# Fitting a nanobody to an S4 domain protein

A glutamate stood out at this site: carried on a target loop just after a short run of glycine and valines, it was surrounded by aromatic and basic side chains of the starting nanobody. The target was an RNA-binding S4 domain-containing protein from Actinomycetota.

Target sequence: MTSEPVIEVPIHDDAIRLGQLLKLSGVVEDGAEARELIQTGRVSVDGEVETRRAHQVAPGSRVELPGVVLTVVHAGTES

Starting nanobody: QVQLQESGGGLVQPGGSLRLSCAASGSISHVIRPGWYRQTPGNQRELVATIANNGTTEYADSLKGRFTISRENAENTVYLQMNSLKPEDTAIYYCKYLIMISRTRPERYWGQGTQVTVSS

Predicted structure:
């Protein structure tokens, strides 16, 4: 499918760990589910597959996983 | 509103098989990785399996290939085939649909739960 839904995910810090990002966005139920997706190569960050849950993701990054795209933004600028 | 209906649970002997199904009805739009979770008394609900639109599956490590998730795209139904069942698989099994209504957060819908009991 050519157009995946996009979720805008605000974060308060300068970065968030990839596993925590998936949990925060509501697309997984817990860390174990996030780990399965990440470690099996289902998640990319800014166009490159990332297999480490602890990879830091900063505002401005685009994260893709099966069925959805996440865009990370800084919560302090949200209206 | 979306409603989920699980079926296929019950009492089975160790080594047996069950096939769970979860049919979604109501206002369905974009479904993101529907799946199955299970819960035993006194414990948190845990992942069993999920399946994405492109057929990509994920399973909890502990299942060791005994369970298979599948979906019927045209019918908004997901299935969980459970083989070689063990007493520790006894739990309430819940299906979950994650549905995007707009570009906001996904909405989470849970089924009512179906009991699976594995006992001799």
């Amino acid at each position: 499918m050519t157009s995946e839904p996009v979720i805008e995910v605000p974060i308060h810090d300068d970065a968030i760990r990839l596993g925590q990002l998936l949990k925060l966005s509501g697309v997984v139920e817990d860390g174990a589910e996030a780990r399965e997706l990440i470690q099996t190569g289902r998640v990319s960050v800014d166009g490159e597959v990332e297999t480490r849950r602890a990879h830091q993701v900063a505002p401005g990054s685009r994260v893709e996983l099966p069925g959805v795209v996440l865009t990370v933004v800084h919560a302090g600028t949200e209206s | 509103q979306v409603q989920l209906q699980e079926s296929g649970g019950g009492l089975v002997q160790p080594g047996g098989s069950l096939r769970l199904s979860c049919a979604a009805s109501g206002s369905i739009s974009h479904v993101i990785r529907p799946g199955w979770y299970r819960q035993t008394p006194g414990n948190q609900r845990e992942l069993v399996a999920t399946i994405a639109n492109n057929g990509t599956t994920e399973y909890a490590d502990s299942l060791k290939g005994r369970f298979t998730i599948s979906r019927e795209n045209a019918e908004n139904t997901v299935y969980l085939q459970m083989n070689s069942l063990k007493p520790e698989d006894t739990a309430i099994y819940y299906c979950k649909y994650l549905i995007m209504i707009s570009r906001t957060r996904p909405e989470r819908y849970w089924g009512q739960g179906t009991q699976v009991t594995v006992s001799s």

All structures were computed, and every effect on binding came from calculation rather than experiment. Residues are numbered sequentially along each chain, not by an antibody convention.

That glutamate was Glu29. Nearby on the target lay the helical Glu33 and nonpolar residues including Ile7, Val27, Pro66 and Val68. Each trial made one replacement in the current lead, initially the starting nanobody.

## R103E

The binder's Arg103, in CDR3, only grazed target Val6, Ile7 and Glu8. The bottom line on R103E was that predicted binding was essentially unaffected, and the lead stayed as it was. The glutamate merely brushed Val6, suggesting that this side chain lay too far out for its charge to matter much.

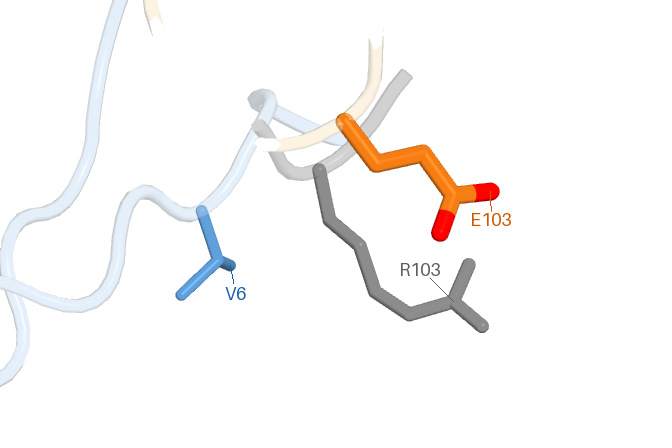
R103E near target Val6, with the old side chain gray, the new one orange and target residues blue. In every panel, a dashed line is a polar contact in that particular model; a bond that most other predictions lack is treated as absent in the text.

## I32Y

In CDR1, Ile32 rested against target Gly67 and Val68. Following I32Y, predicted binding was sharply reduced. No reliable pose emerged, perhaps because a long, polar-tipped ring could not fit where a compact aliphatic group had sat.

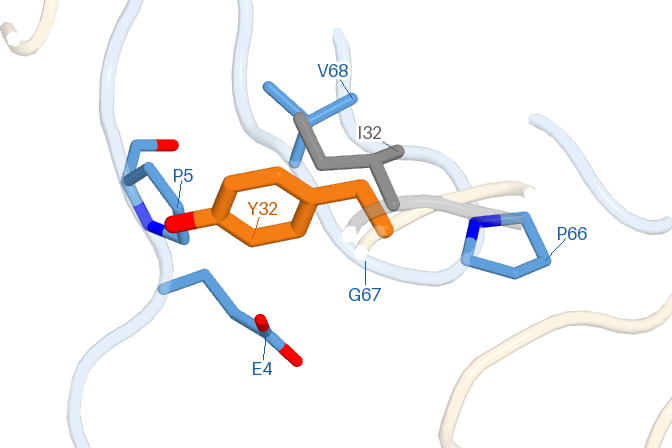
I32Y overlaid on the lead's pose, beside target Pro5, Gly67 and Val68.

## R33E

Arg33 of CDR1 formed a salt bridge with target Glu33, hydrogen-bonded to the Val27 backbone and lay against Pro66. With R33E, the modelled complex showed severely impaired binding and no dependable arrangement. Reversing the charge probably removed a hydrogen-bond donor and set one carboxylate against another.

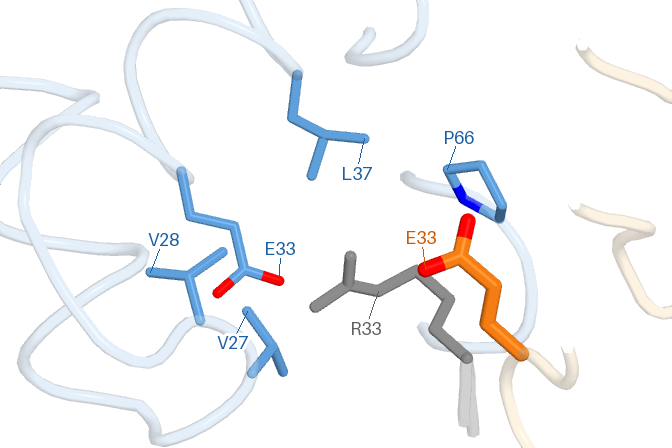
R33E with target Val27, Glu33 and Pro66.

## E58H

Glu58 in CDR2 touched target Glu36, Leu37 and Thr40, hydrogen-bonding to the last and pairing with Arg42. The bottom line on E58H was little change in expected binding, so it was not kept. Histidine retained the packing but lost the hydrogen bond and salt bridge. Relief of the repulsion from Glu36 may have offset those losses.

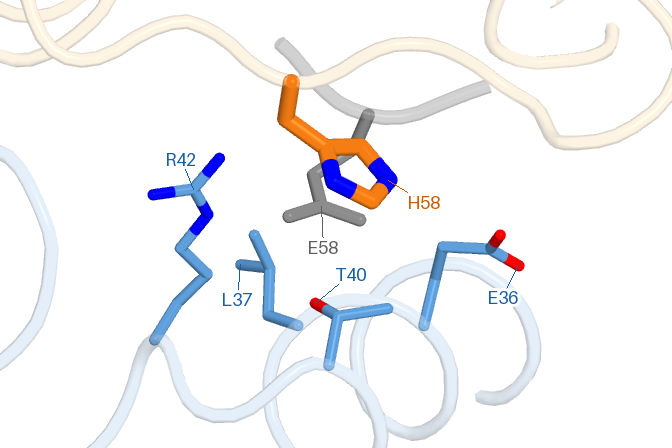
E58H among target Glu36, Leu37, Thr40 and Arg42.

## T56I

Thr56, also in CDR2, leaned on target Arg42 and Pro66. Following T56I, computed binding was practically unaltered, and threonine stayed. Isoleucine met the same partners, while the binder's Ile32 picked up target Pro5. Either branched side chain apparently sufficed here.

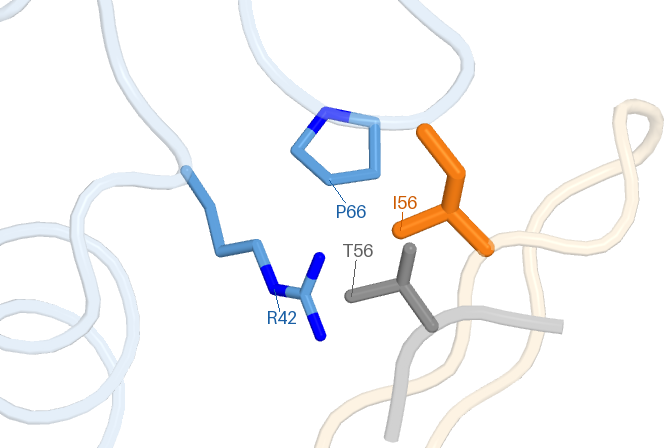
T56I beside target Arg42 and Pro66.

## L98F

Leu98 in CDR3 contacted target Val27. After L98F, the complex showed improved predicted binding, and this variant became the current lead. The ring extended across Val27, Val28 and Glu29, probably covering the loop more fully.

Other contacts shifted too. The binder's Lys96 gained a salt bridge to Glu33, Arg105 hydrogen-bonded to the Leu24 backbone and Ile32 reached Pro5, while framework Tyr37 left Glu29 and Glu33.

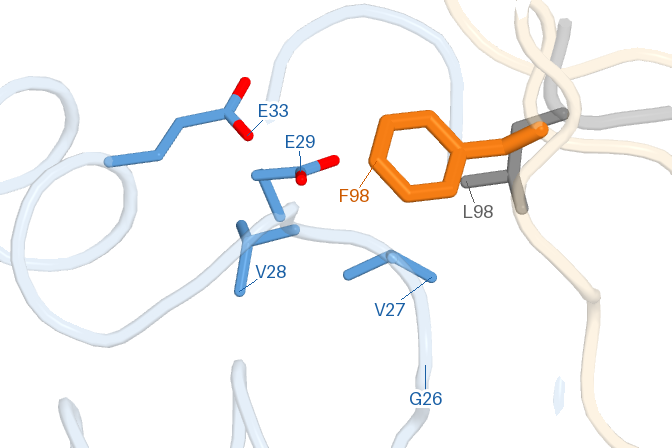
L98F along target Val27, Val28 and Glu29.

## F98W

The binder's new Phe98 lay along target Val27, Val28 and Glu29. The bottom line on F98W was far poorer predicted binding. The model found no trustworthy pose, suggesting that space sufficient for a phenyl ring could not hold the larger indole.

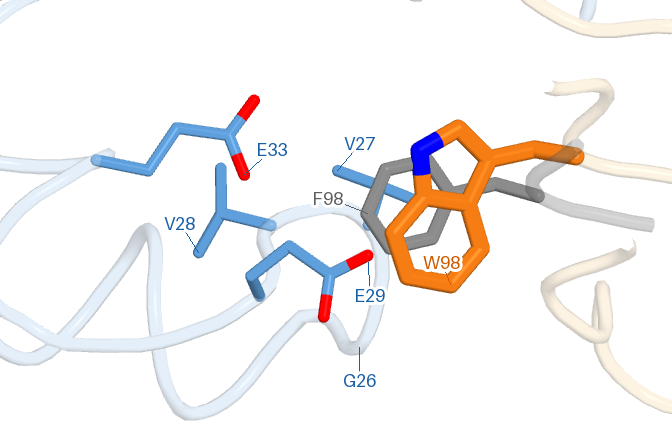
F98W with target Val27, Val28, Glu29 and Glu33.

## I32E

In the current lead, the binder's Ile32 sat against target Pro5 and Val68. Following I32E, modelled binding was greatly reduced, and the placement became uncertain. Burying a carboxylate against nonpolar residues would cost it water without supplying a partner, a plausible cause.

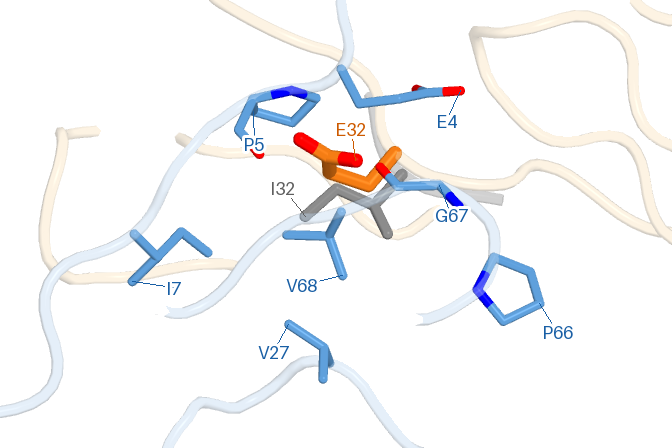
I32E overlaid on the lead's pose, near target Glu4, Pro5 and Val68.

## P106L

Pro106 in CDR3 nestled against target Ile7 and Gly26. With P106L, the complex showed heavily impaired binding in the prediction. No credible pose was obtained, possibly because leucine projected too far for such a close approach.

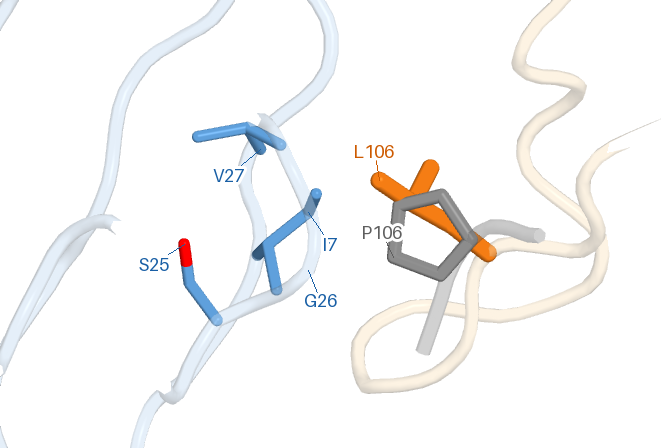
P106L near target Ile7, Ser25 and Gly26.

## R108H

Arg108 of CDR3 lay against target Glu29 and formed a salt bridge with it. The bottom line on R108H was much poorer expected binding, with no well-defined pose. Histidine is shorter and mostly uncharged at neutral pH, so it probably could not sustain the pairing.

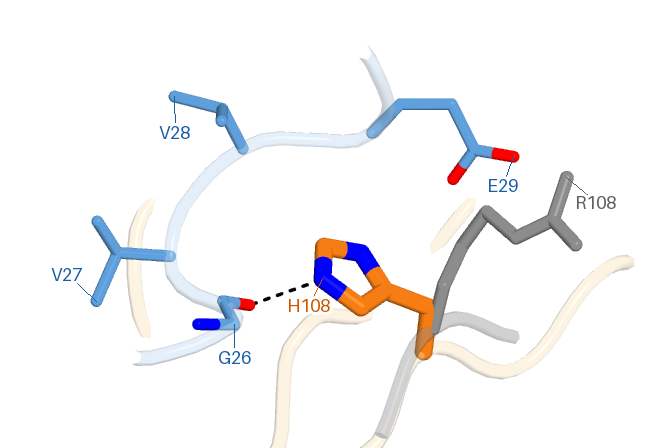
R108H beside target Gly26 and Glu29.

## N53D

Asn53 in CDR2 hydrogen-bonded to target Glu4. Following N53D, predicted binding was steeply reduced, and no convincing pose remained. Aspartate has nearly the same shape, so the likely cause was the exchange of an amide donor for a negative charge beside glutamate.

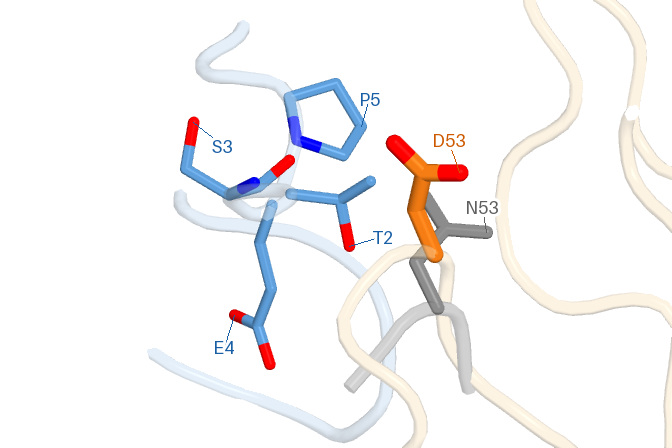
N53D next to target Thr2, Ser3, Glu4 and Pro5.

## K96R

Lys96 in CDR3 formed salt bridges with target Glu29 and Glu33. After K96R, the complex showed greatly improved predicted binding, and the variant became the current lead. Arginine kept the same partners, so contacts alone did not explain the gain. Its broad guanidinium group may have spanned the carboxylates with better geometry.

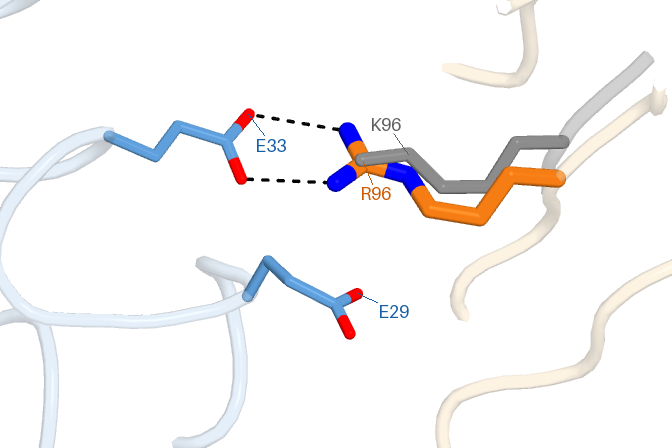
K96R with target Glu29 and Glu33.

## P106A

The binder's Pro106 still touched target Ile7 and Gly26. The bottom line on P106A was improved computed binding, and this became the current lead. Alanine gave up that packing but made a backbone-to-backbone hydrogen bond with Ser25. Unlike proline it has a backbone NH, and its small size probably allowed a close approach.

Elsewhere, the binder's Arg103 bonded backbone to backbone with Glu8, Asn53 bonded to the Ser3 backbone, and Asn54 took over its bond to the Glu4 side chain. Arg105 lost its bonds to the Lys23 and Leu24 backbone.

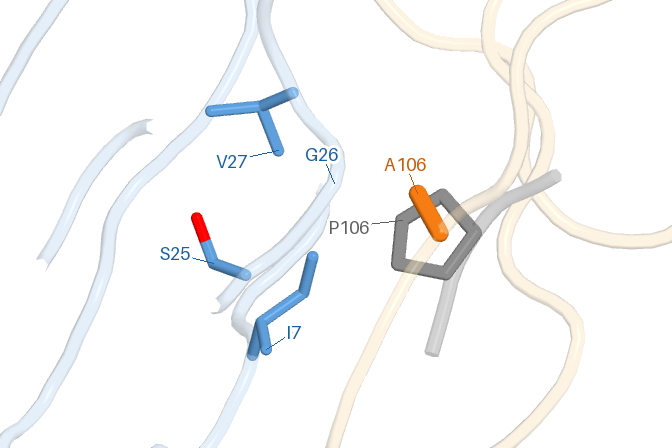
P106A near target Ile7, Ser25 and Gly26.

## R96I

The binder's Arg96 paired with target Glu29 and Glu33. Following R96I, predicted binding was drastically reduced. Isoleucine scarcely reached Glu29, and the binder's Asn53 and Asn54 lost hydrogen bonds to the target's N-terminal segment, although Ile32 gained Gly67. Leaving the glutamates without this positive partner was the likely cause.

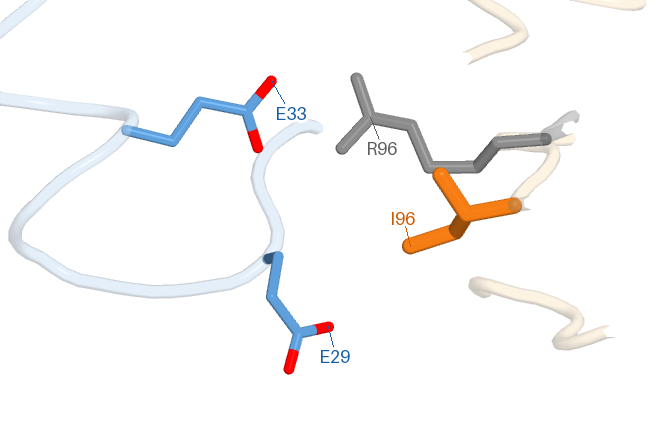
R96I with target Glu29 and Glu33.

## I32S

The binder's Ile32 remained against target Pro5 and Val68. With I32S, the modelled complex showed impaired binding. Serine hydrogen-bonded to the Gly67 backbone, but the nonpolar packing disappeared. The binder's Arg33 shifted from Pro66 to Gly67, and Asn54 lost its bond to the Glu4 side chain. Together with tyrosine and glutamate, this suggested a spot suited to a medium-sized hydrophobic group.

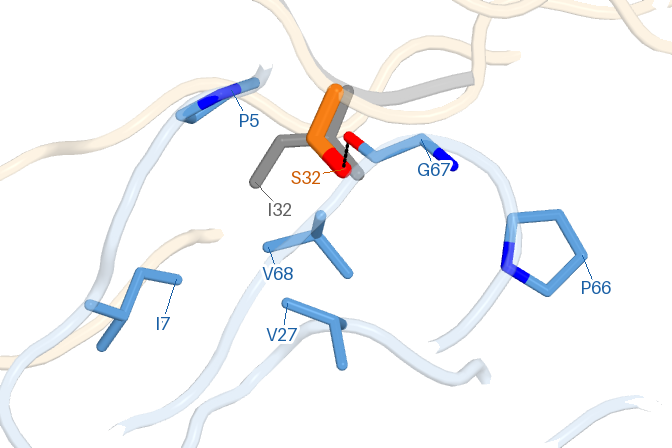
I32S among target Pro5, Gly67 and Val68.

## A106I

The binder's Ala106 bonded through its backbone to target Ser25. The bottom line on A106I was far poorer predicted binding. Isoleucine touched Ile7 but lost that bond. The binder's Ile32 and Arg33 gained contacts, whereas Thr104 left Pro10, and Asn53 and Asn54 lost bonds to Ser3 and Glu4. As with leucine, bulk probably held the loop away.

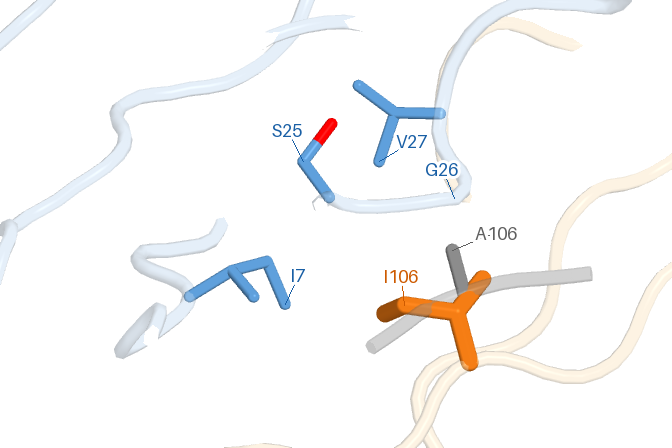
A106I near target Ile7, Ser25 and Gly26.

## The resulting design

The best design carried K96R+L98F+P106A. It was predicted to bind far better than the starting nanobody, with a confidently modelled interface.

Final sequence: QVQLQESGGGLVQPGGSLRLSCAASGSISHVIRPGWYRQTPGNQRELVATIANNGTTEYADSLKGRFTISRENAENTVYLQMNSLKPEDTAIYYCRYFIMISRTRAERYWGQGTQVTVSS

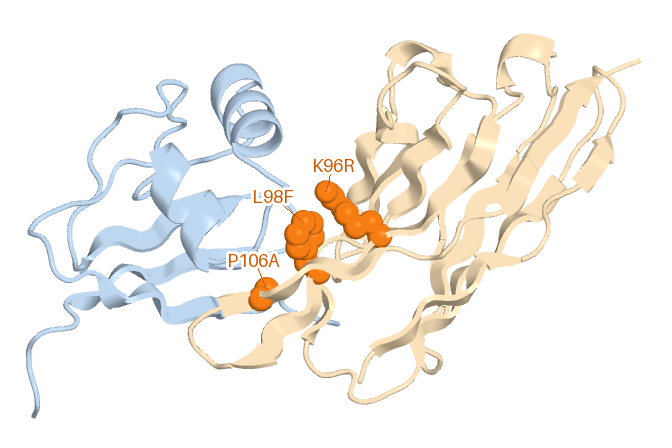
The final complex, with the target pale blue, the binder pale orange and the side chains that differ from the start as orange spheres.

## What this target wants from a binder

The predictions favored positive charge facing target Glu29 and Glu33, supplied by the binder's Arg33, Arg96 and Arg108. At position 96, arginine far outperformed lysine. Near target Glu4, they favored a neutral hydrogen-bond donor, Asn53.

Nonpolar contacts needed the appropriate size: phenylalanine at binder position 98 against the Val27 loop, and isoleucine at 32 against Pro5 and Val68. Position 106 did best with alanine, whose backbone could meet Ser25. Positions 56, 58 and 103 tolerated the replacements tried, without gain.

The predictions argued against acids at binder positions 32, 33 and 53, loss of positive charge at 96 or 108, serine or tyrosine at 32, tryptophan at 98, and bulky aliphatic side chains at 106.